# Reading a nanobody interface, one side chain at a time

Our starting design was a nanobody, modelled against a helix-and-strand surface of a plasmid stabilization system protein from Eubacterium.

The target: MKSYEVIVTDAARKDIERIWRYITTELFEPDAAKTFKKRLMSEILKLGQMPARHSIYRKEPWAARGIRFFKTGHFLTFFIILESEQQVYVLRTVYEKRNLEDIWN

The starting nanobody: QVQLVESGGGSVQAGGSLRLSCAASGRDLDFYIIAWFRQAPGKERENVAVIAWFDGSTYYAESVKGRFTISRDNAKNTVYLQMNSLKPEDTAVYYCAAYDFFRAISGRASSADYWGQGTQVTVSS

Modelled complex:
């Protein structure tokens, strides 16, 4: 089984921290925030194995760039696989209904 | 800003047991994955076992599966490596390492963010 190095970009880290803060301080759901944190971190860690099991995002230009995603609750995590380096880059984690053109500048 | 201190190394006869400890200090340990590595003379460091602090999930190298157990004690901020059925081939310096979840997560020594000083394990036949 191939093992990949998983790299969480600064943009993704900031996204994730924003979501945790939102659930905790805006929704007043600290237990839900802990559950989301655990689920998301577990799913990101699992990208070290078989990351290509997740679908390519079907809209262009992201599809042509090979950007893949998975869902955790109402949030999508976008990542890319660099096969020659055996690396996975976690790019963003965003609300599922957000316009992606607004986040890829 | 994680410090790692190993202890529990020593000499033991083949078939014996040792328990290594890795005391971790620092903030937000939930964001770290802790690994044990070992380095025998003349060989590269190799990953032995891994534990993710946030959920306790584990991974083992094939050479130690069924003999070694990695575990954590959250109250003491300590990770243990229980080594049973030791063989002369397990003789090495054992290192504790930490990966910051928000940097790079792998079994590669080159990706580890923090290292302990190492503890010698010697298994005599």
């Amino acid at each position: 089984m191939k093992s990949y190095e998983v790299i969480v970009t600064d943009a993704a880290r900031k996204d994730i921290e924003r979501i945790w803060r939102y659930i905790t301080t805006e929704l007043f759901e600290p237990d839900a925030a802990k559950t989301f944190k655990k689920r998301l971190m577990s799913e990101i860690l699992k990208l070290g194995q078989m990351p290509a099991r997740h679908s390519i995002y079907r809209k262009e230009p992201w599809a042509a760039r090979g950007i893949r995603f998975f869902k955790t609750g109402h949030f999508l995590t976008f990542f890319i696989i660099l096969e020659s380096e055996q690396q996975v880059y976690v790019l963003r984690t965003v609300y599922e209904k957000r316009n992606l053109e607004d986040i890829w500048n | 800003q994680v410090q790692l201190v190993e202890s529990g190394g020593g000499s033991v006869q083949a078939g014996g047991s040792l328990r290594l400890s890795c005391a971790a200090s620092g903030r937000d340990l939930d964001f770290y994955i802790i690994a044990w590595f070992r380095q025998a003379p003349g060989k590269e460091r190799e990953n032995v076992a891994v534990i993710a602090w946030f959920d306790g999930s584990t991974y083992y190298a094939e050479s130690v599966k069924g003999r070694f157990t990695i575990s954590r004690d959250n109250a003491k901020n300590t990770v243990y490596l229980q080594m049973n059925s030791l063989k002369p081939e397990d003789t090495a310096v054992y290192y504790c390492a930490a990966y910051d979840f928000f940097r790079a997560i792998s079994g590669r020594a080159s990706s580890a963010d923090y290292w302990g000083q190492g503890t010698q394990v010697t298994v005599s036949s």

Numbering runs sequentially along each chain, without an antibody scheme. Every structure here was computed, and every binding outcome is a prediction from those models, not a measurement.

The binder's Phe31, Phe54 and Phe101 gathered around Met41 on a target helix, with Phe102 against the target's Val8, Arg13 and Trp20. Further along CDR3, Ile105 made a backbone hydrogen bond to Val6 on a target strand, and Ala104, Ser106, Arg108 and Ser111 surrounded the target's Glu5.

Each mutant carried one substitution in the binder and was compared with the parent, the best design up to that point.

## 1. Phenylalanine 54 to tryptophan

Phe54, in CDR2, lay against the target's Met41, Ser42 and Leu45. What tryptophan did to predicted binding was weaken it. No reliable pose emerged, perhaps because the double ring was too bulky against this helix.

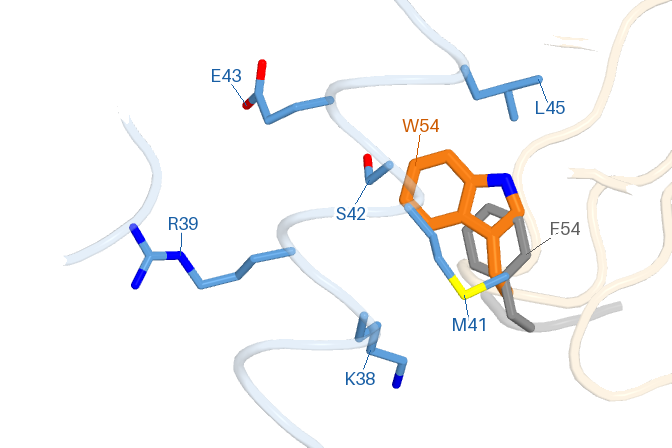
Phenylalanine 54 (old side chain, gray) to tryptophan (new, orange), laid onto the parent's pose near target Met41, Ser42 and Leu45 (blue). In every panel, a dashed line is a polar contact in that particular model; the text goes by what most predictions agree on, which may be fewer bonds.

## 2. Phenylalanine 31 to asparagine

Phe31, in CDR1, touched the target's Trp20, Lys37 and Met41. With asparagine there, expected binding went down. The mutant could not be placed with confidence. A small polar amide was probably a poor cover for those largely nonpolar side chains.

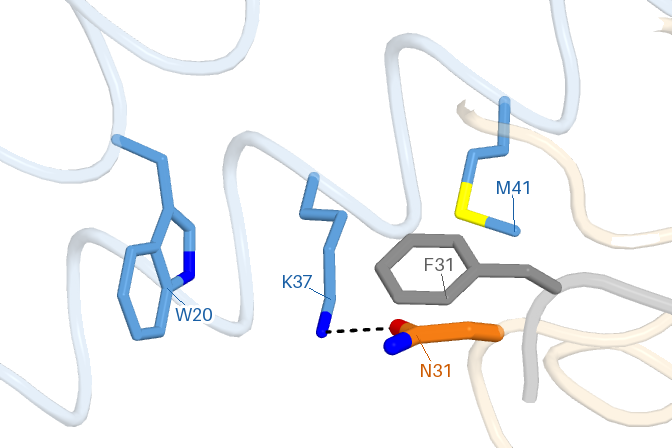
Phenylalanine 31 to asparagine, with target Trp20, Lys37 and Met41.

## 3. Alanine 104 to arginine

Ala104, in CDR3, rested against the target's Glu5. In silico, arginine raised affinity. It kept that contact, added a salt bridge to Glu5 and reached the target's Ile7. Its long stem and positive tip apparently suited a strand offering both hydrophobic surface and negative charge. This mutant became the parent.

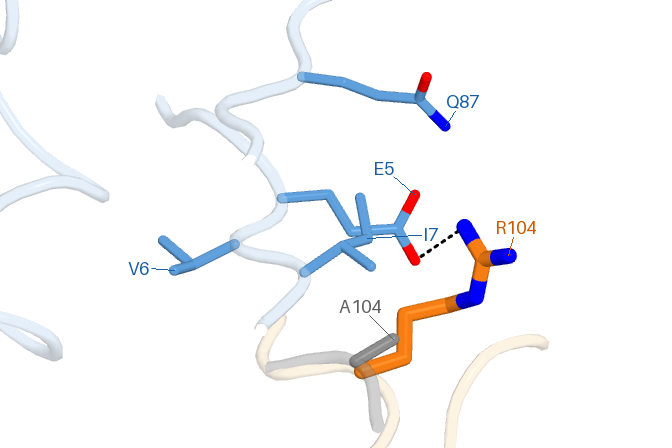
Alanine 104 to arginine, with target Glu5 and Ile7.

## 4. Arginine 108 to leucine

Arg108, in CDR3, had formed a salt bridge with the target's Glu5 at the start, but in this parent it only grazed the target's Ser3 and Gln86. The computed verdict on leucine was a large loss, with no dependable pose. Such light contacts did not explain it, though positive charge near Glu5 may have mattered.

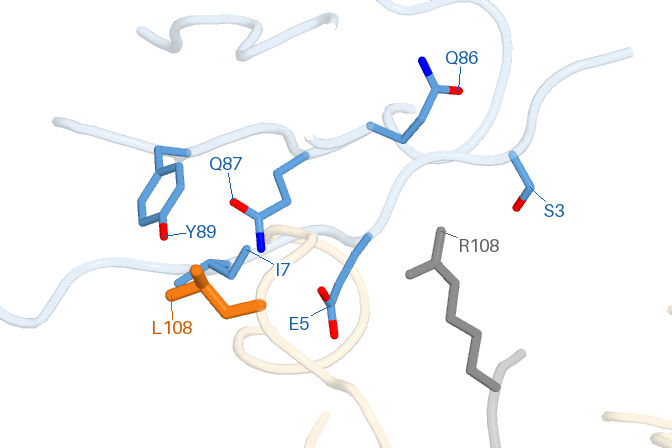
Arginine 108 to leucine, laid onto the parent's pose near target Ser3, Glu5 and Gln86.

## 5. Phenylalanine 102 to leucine

Phe102, in CDR3, nestled against the target's Val8, Arg13 and Trp20. Leucine weakened predicted binding sharply and left the docking uncertain. It was still hydrophobic, so the site seemed to need something more, perhaps a flat ring.

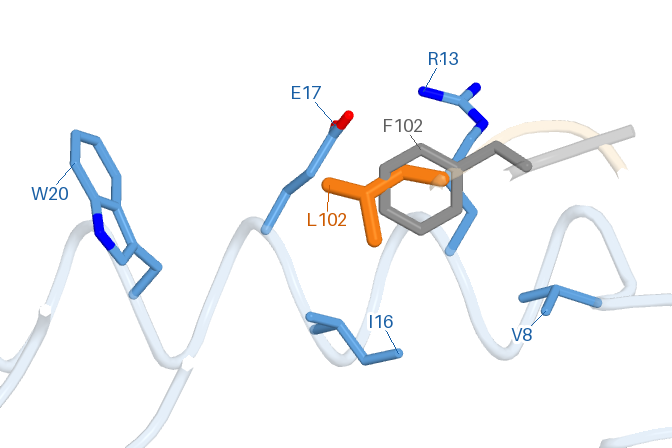
Phenylalanine 102 to leucine, with target Val8, Arg13 and Trp20.

## 6. Phenylalanine 102 to valine

Here valine replaced the same ring, beside the target's Val8, Arg13 and Trp20. Expected binding went far down, and no convincing complex formed. A short, branched side chain presumably could not span those partners.

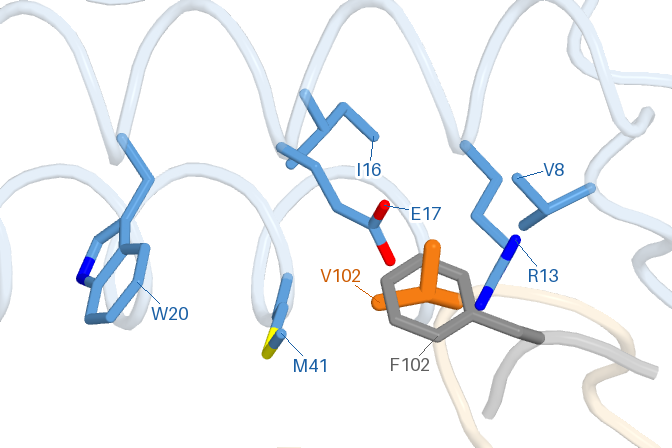
Phenylalanine 102 to valine, with target Val8, Arg13 and Trp20.

## 7. Arginine 104 to methionine

Arg104 lay along the target's Glu5 and Ile7, pairing its charge with the glutamate. In silico, methionine lowered affinity greatly and gave no trustworthy pose. It offered length without charge, suggesting that the salt bridge was central to arginine's advantage.

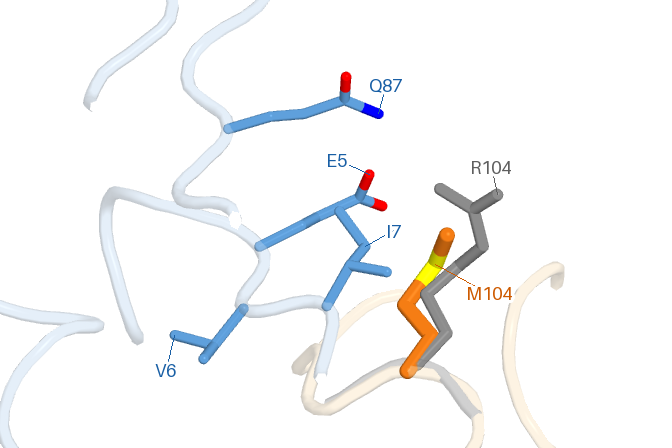
Arginine 104 to methionine, with target Glu5 and Ile7.

## 8. Phenylalanine 101 to leucine

Phe101, in CDR3, pressed against the target's Met41 and Ile44. For leucine, the predicted verdict was a heavy loss. The binder found no settled position, possibly because leucine filled this hydrophobic patch less completely.

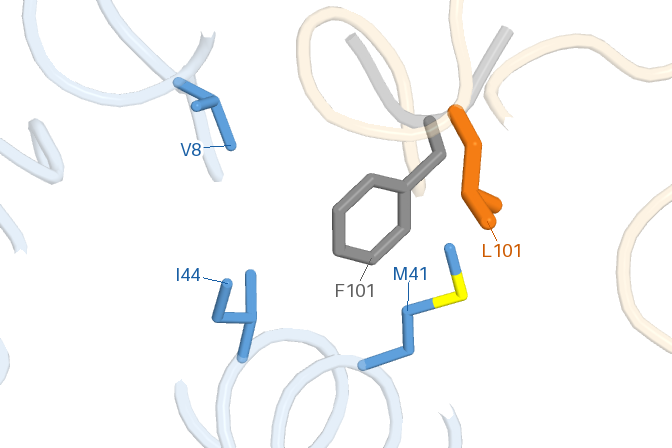
Phenylalanine 101 to leucine, with target Val8, Met41 and Ile44.

## 9. Phenylalanine 102 to tyrosine

Tyrosine added a hydroxyl to the ring touching the target's Val8, Arg13 and Trp20. That weakened modelled binding severely, leaving no credible pose. Taken with leucine and valine, it suggested that the site needed the ring but could not accommodate a polar tip.

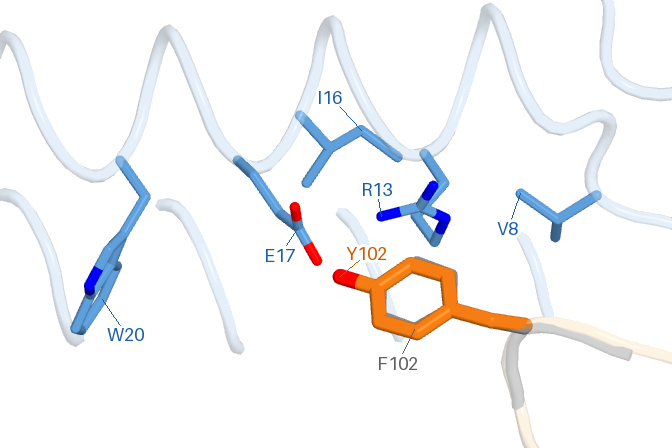
Phenylalanine 102 to tyrosine, with target Val8, Arg13 and Trp20.

## 10. Serine 57 to asparagine

Ser57, in CDR2, just brushed the target's Leu45. With asparagine, predicted binding went down. The new side chain skimmed the target's Ser42 instead, and neither faint contact accounted for the decline.

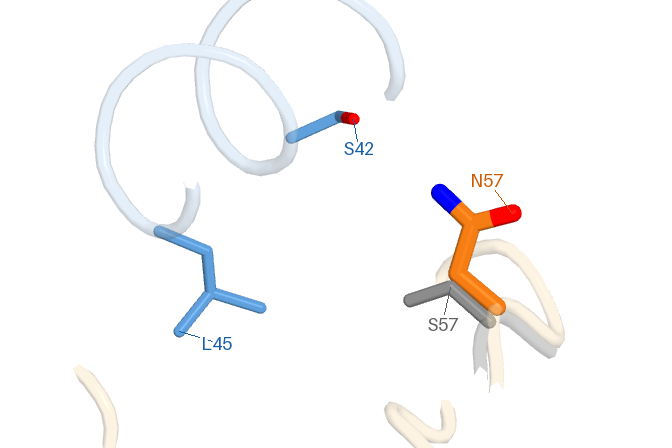
Serine 57 to asparagine, with target Ser42 and Leu45.

## 11. Isoleucine 105 to valine

Ile105, in CDR3, touched the target's Val6 and hydrogen-bonded to it backbone to backbone. In silico, valine raised affinity. The hydrogen bond survived, while the packing shifted to the target's Leu45, which the binder's Ile33 and Phe101 now reached too. The binder's Arg103 also gained a backbone hydrogen bond to the target's Val8.

Removing one carbon while keeping a strand-friendly branched shape probably let the loop settle closer. This mutant, with Arg104 and Val105, became the parent.

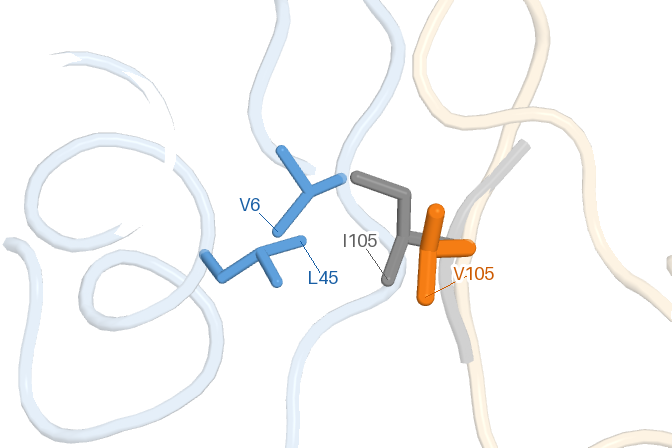
Isoleucine 105 to valine, with target Val6 and Leu45.

## 12. Phenylalanine 31 to asparagine

In this parent, Phe31 covered the target's Lys37 and Met41. The computed verdict on asparagine was a large loss. The amide hardly reached either residue, although the binder's Phe102 picked up both and its Asp55 hydrogen-bonded to the target's Ser42. Meanwhile, Arg103 lost its backbone bond to the target's Val8, and Arg104 left the target's Ile7. Losing a ring at the helix seemed to loosen the hold on the strand too.

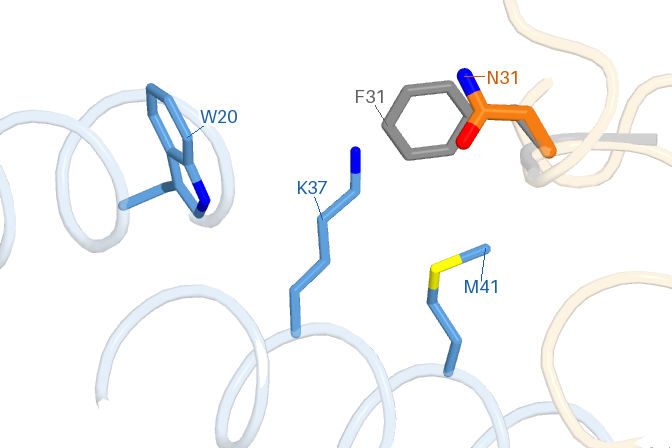
Phenylalanine 31 to asparagine, with target Trp20, Lys37 and Met41.

## 13. Serine 106 to glycine

Ser106, in CDR3, sat against the target's Glu5. Glycine weakened predicted binding markedly, and the pose became unreliable. Besides removing a small contact, it may have made the loop too flexible beside the strand.

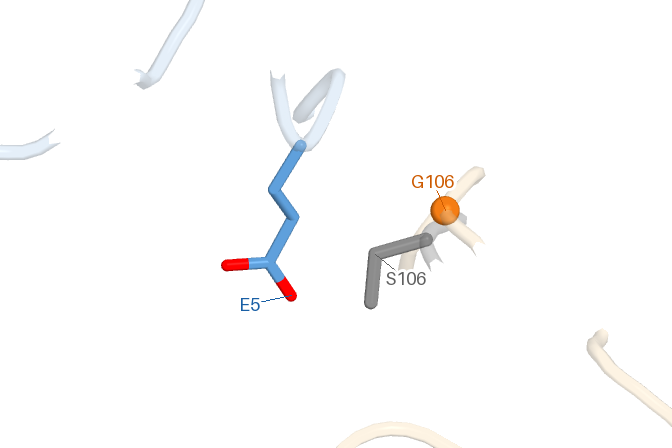
Serine 106 to glycine, with target Glu5.

## 14. Phenylalanine 54 to tryptophan

Phe54 still met the target's Met41, Ser42 and Leu45. With tryptophan in this parent, expected binding fell steeply and no clear placement emerged. Excess bulk remained a plausible explanation in both backgrounds.

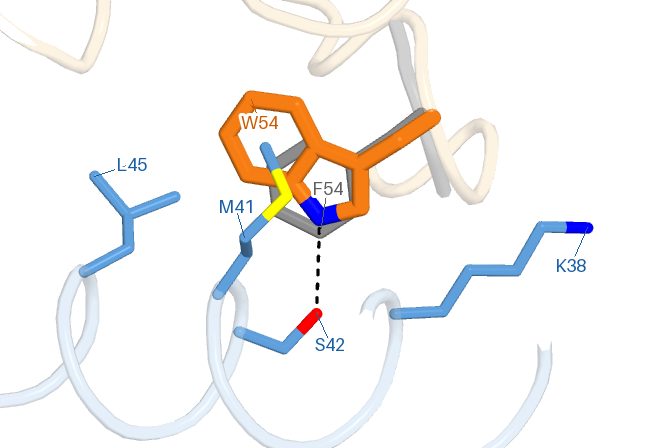
Phenylalanine 54 to tryptophan, with target Met41, Ser42 and Leu45.

## 15. Isoleucine 33 to valine

Ile33, in CDR1, leaned on the target's Leu45. In silico, valine left affinity about the same. It kept that contact, so the extra carbon seemed dispensable. A hydrogen bond appeared between the binder's Asp55 and the target's Ser42, without evident benefit. The parent kept isoleucine.

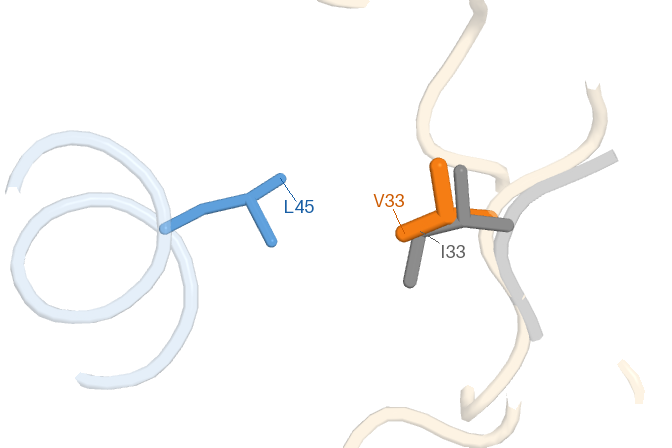
Isoleucine 33 to valine, with target Leu45.

## 16. Arginine 104 to glycine

Arg104 still touched the target's Ile7 and held Glu5 in a salt bridge. The predicted verdict on glycine was a severe loss, with no secure docking. Like methionine, glycine removed the charge, and it presumably gave up the packing as well.

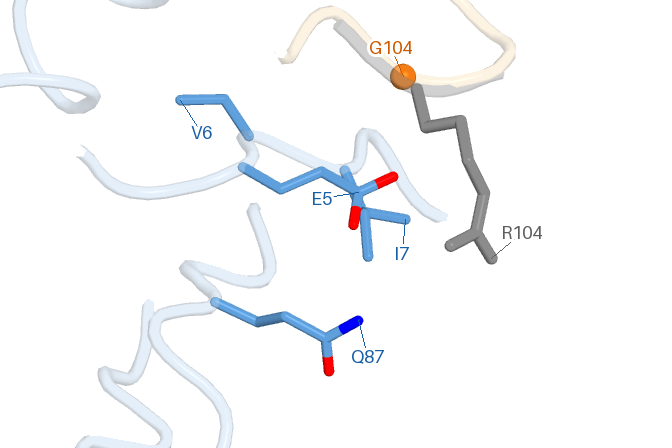
Arginine 104 to glycine, with target Glu5 and Ile7.

## 17. Phenylalanine 101 to tyrosine

Phe101 now contacted the target's Met41, Ile44 and Leu45. Tyrosine weakened computed binding drastically and yielded no convincing pose. A hydroxyl would be costly to bury among those hydrophobic residues. Together with leucine, this pointed to a need for a plain aromatic ring.

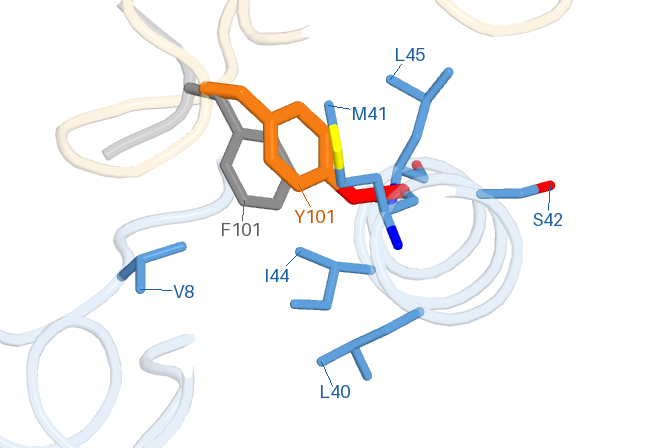
Phenylalanine 101 to tyrosine, with target Met41, Ile44 and Leu45.

## The final design and what this target wants

The best design carried two substitutions, alanine 104 to arginine and isoleucine 105 to valine. Its predicted binding was far better than the starting design's, though confidence in the modelled interface was only moderate.

The final nanobody: QVQLVESGGGSVQAGGSLRLSCAASGRDLDFYIIAWFRQAPGKERENVAVIAWFDGSTYYAESVKGRFTISRDNAKNTVYLQMNSLKPEDTAVYYCAAYDFFRRVSGRASSADYWGQGTQVTVSS

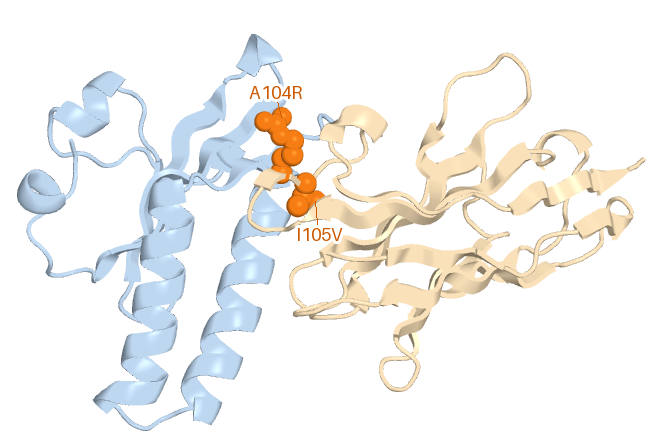
The whole final complex, with the target in pale blue, the binder in pale orange and the substituted Arg104 and Val105 as orange spheres.

On the target's helices, the predictions favored phenylalanine at binder positions 31, 54 and 101, covering the patch around Met41, Ile44 and Leu45. They also favored it at 102, which finally lay against the target's Arg13 and Ile16. Position 33 accepted either isoleucine or valine against the target's Leu45.

Along the target's strand, they favored backbone hydrogen bonds from binder positions 103 and 105 to Val8 and Val6, with a compact valine at 105. The target's Glu5 was best served by positive and polar neighbors: Arg104 and Arg108 formed salt bridges to it in the final model, Ser106 rested against it, and the untested Ser111 supplied a hydrogen bond.

The predictions argued against trading those rings for the smaller, bulkier or more polar side chains tried, against removing the charge at 104 or 108, and against glycine at 106 or asparagine at 57.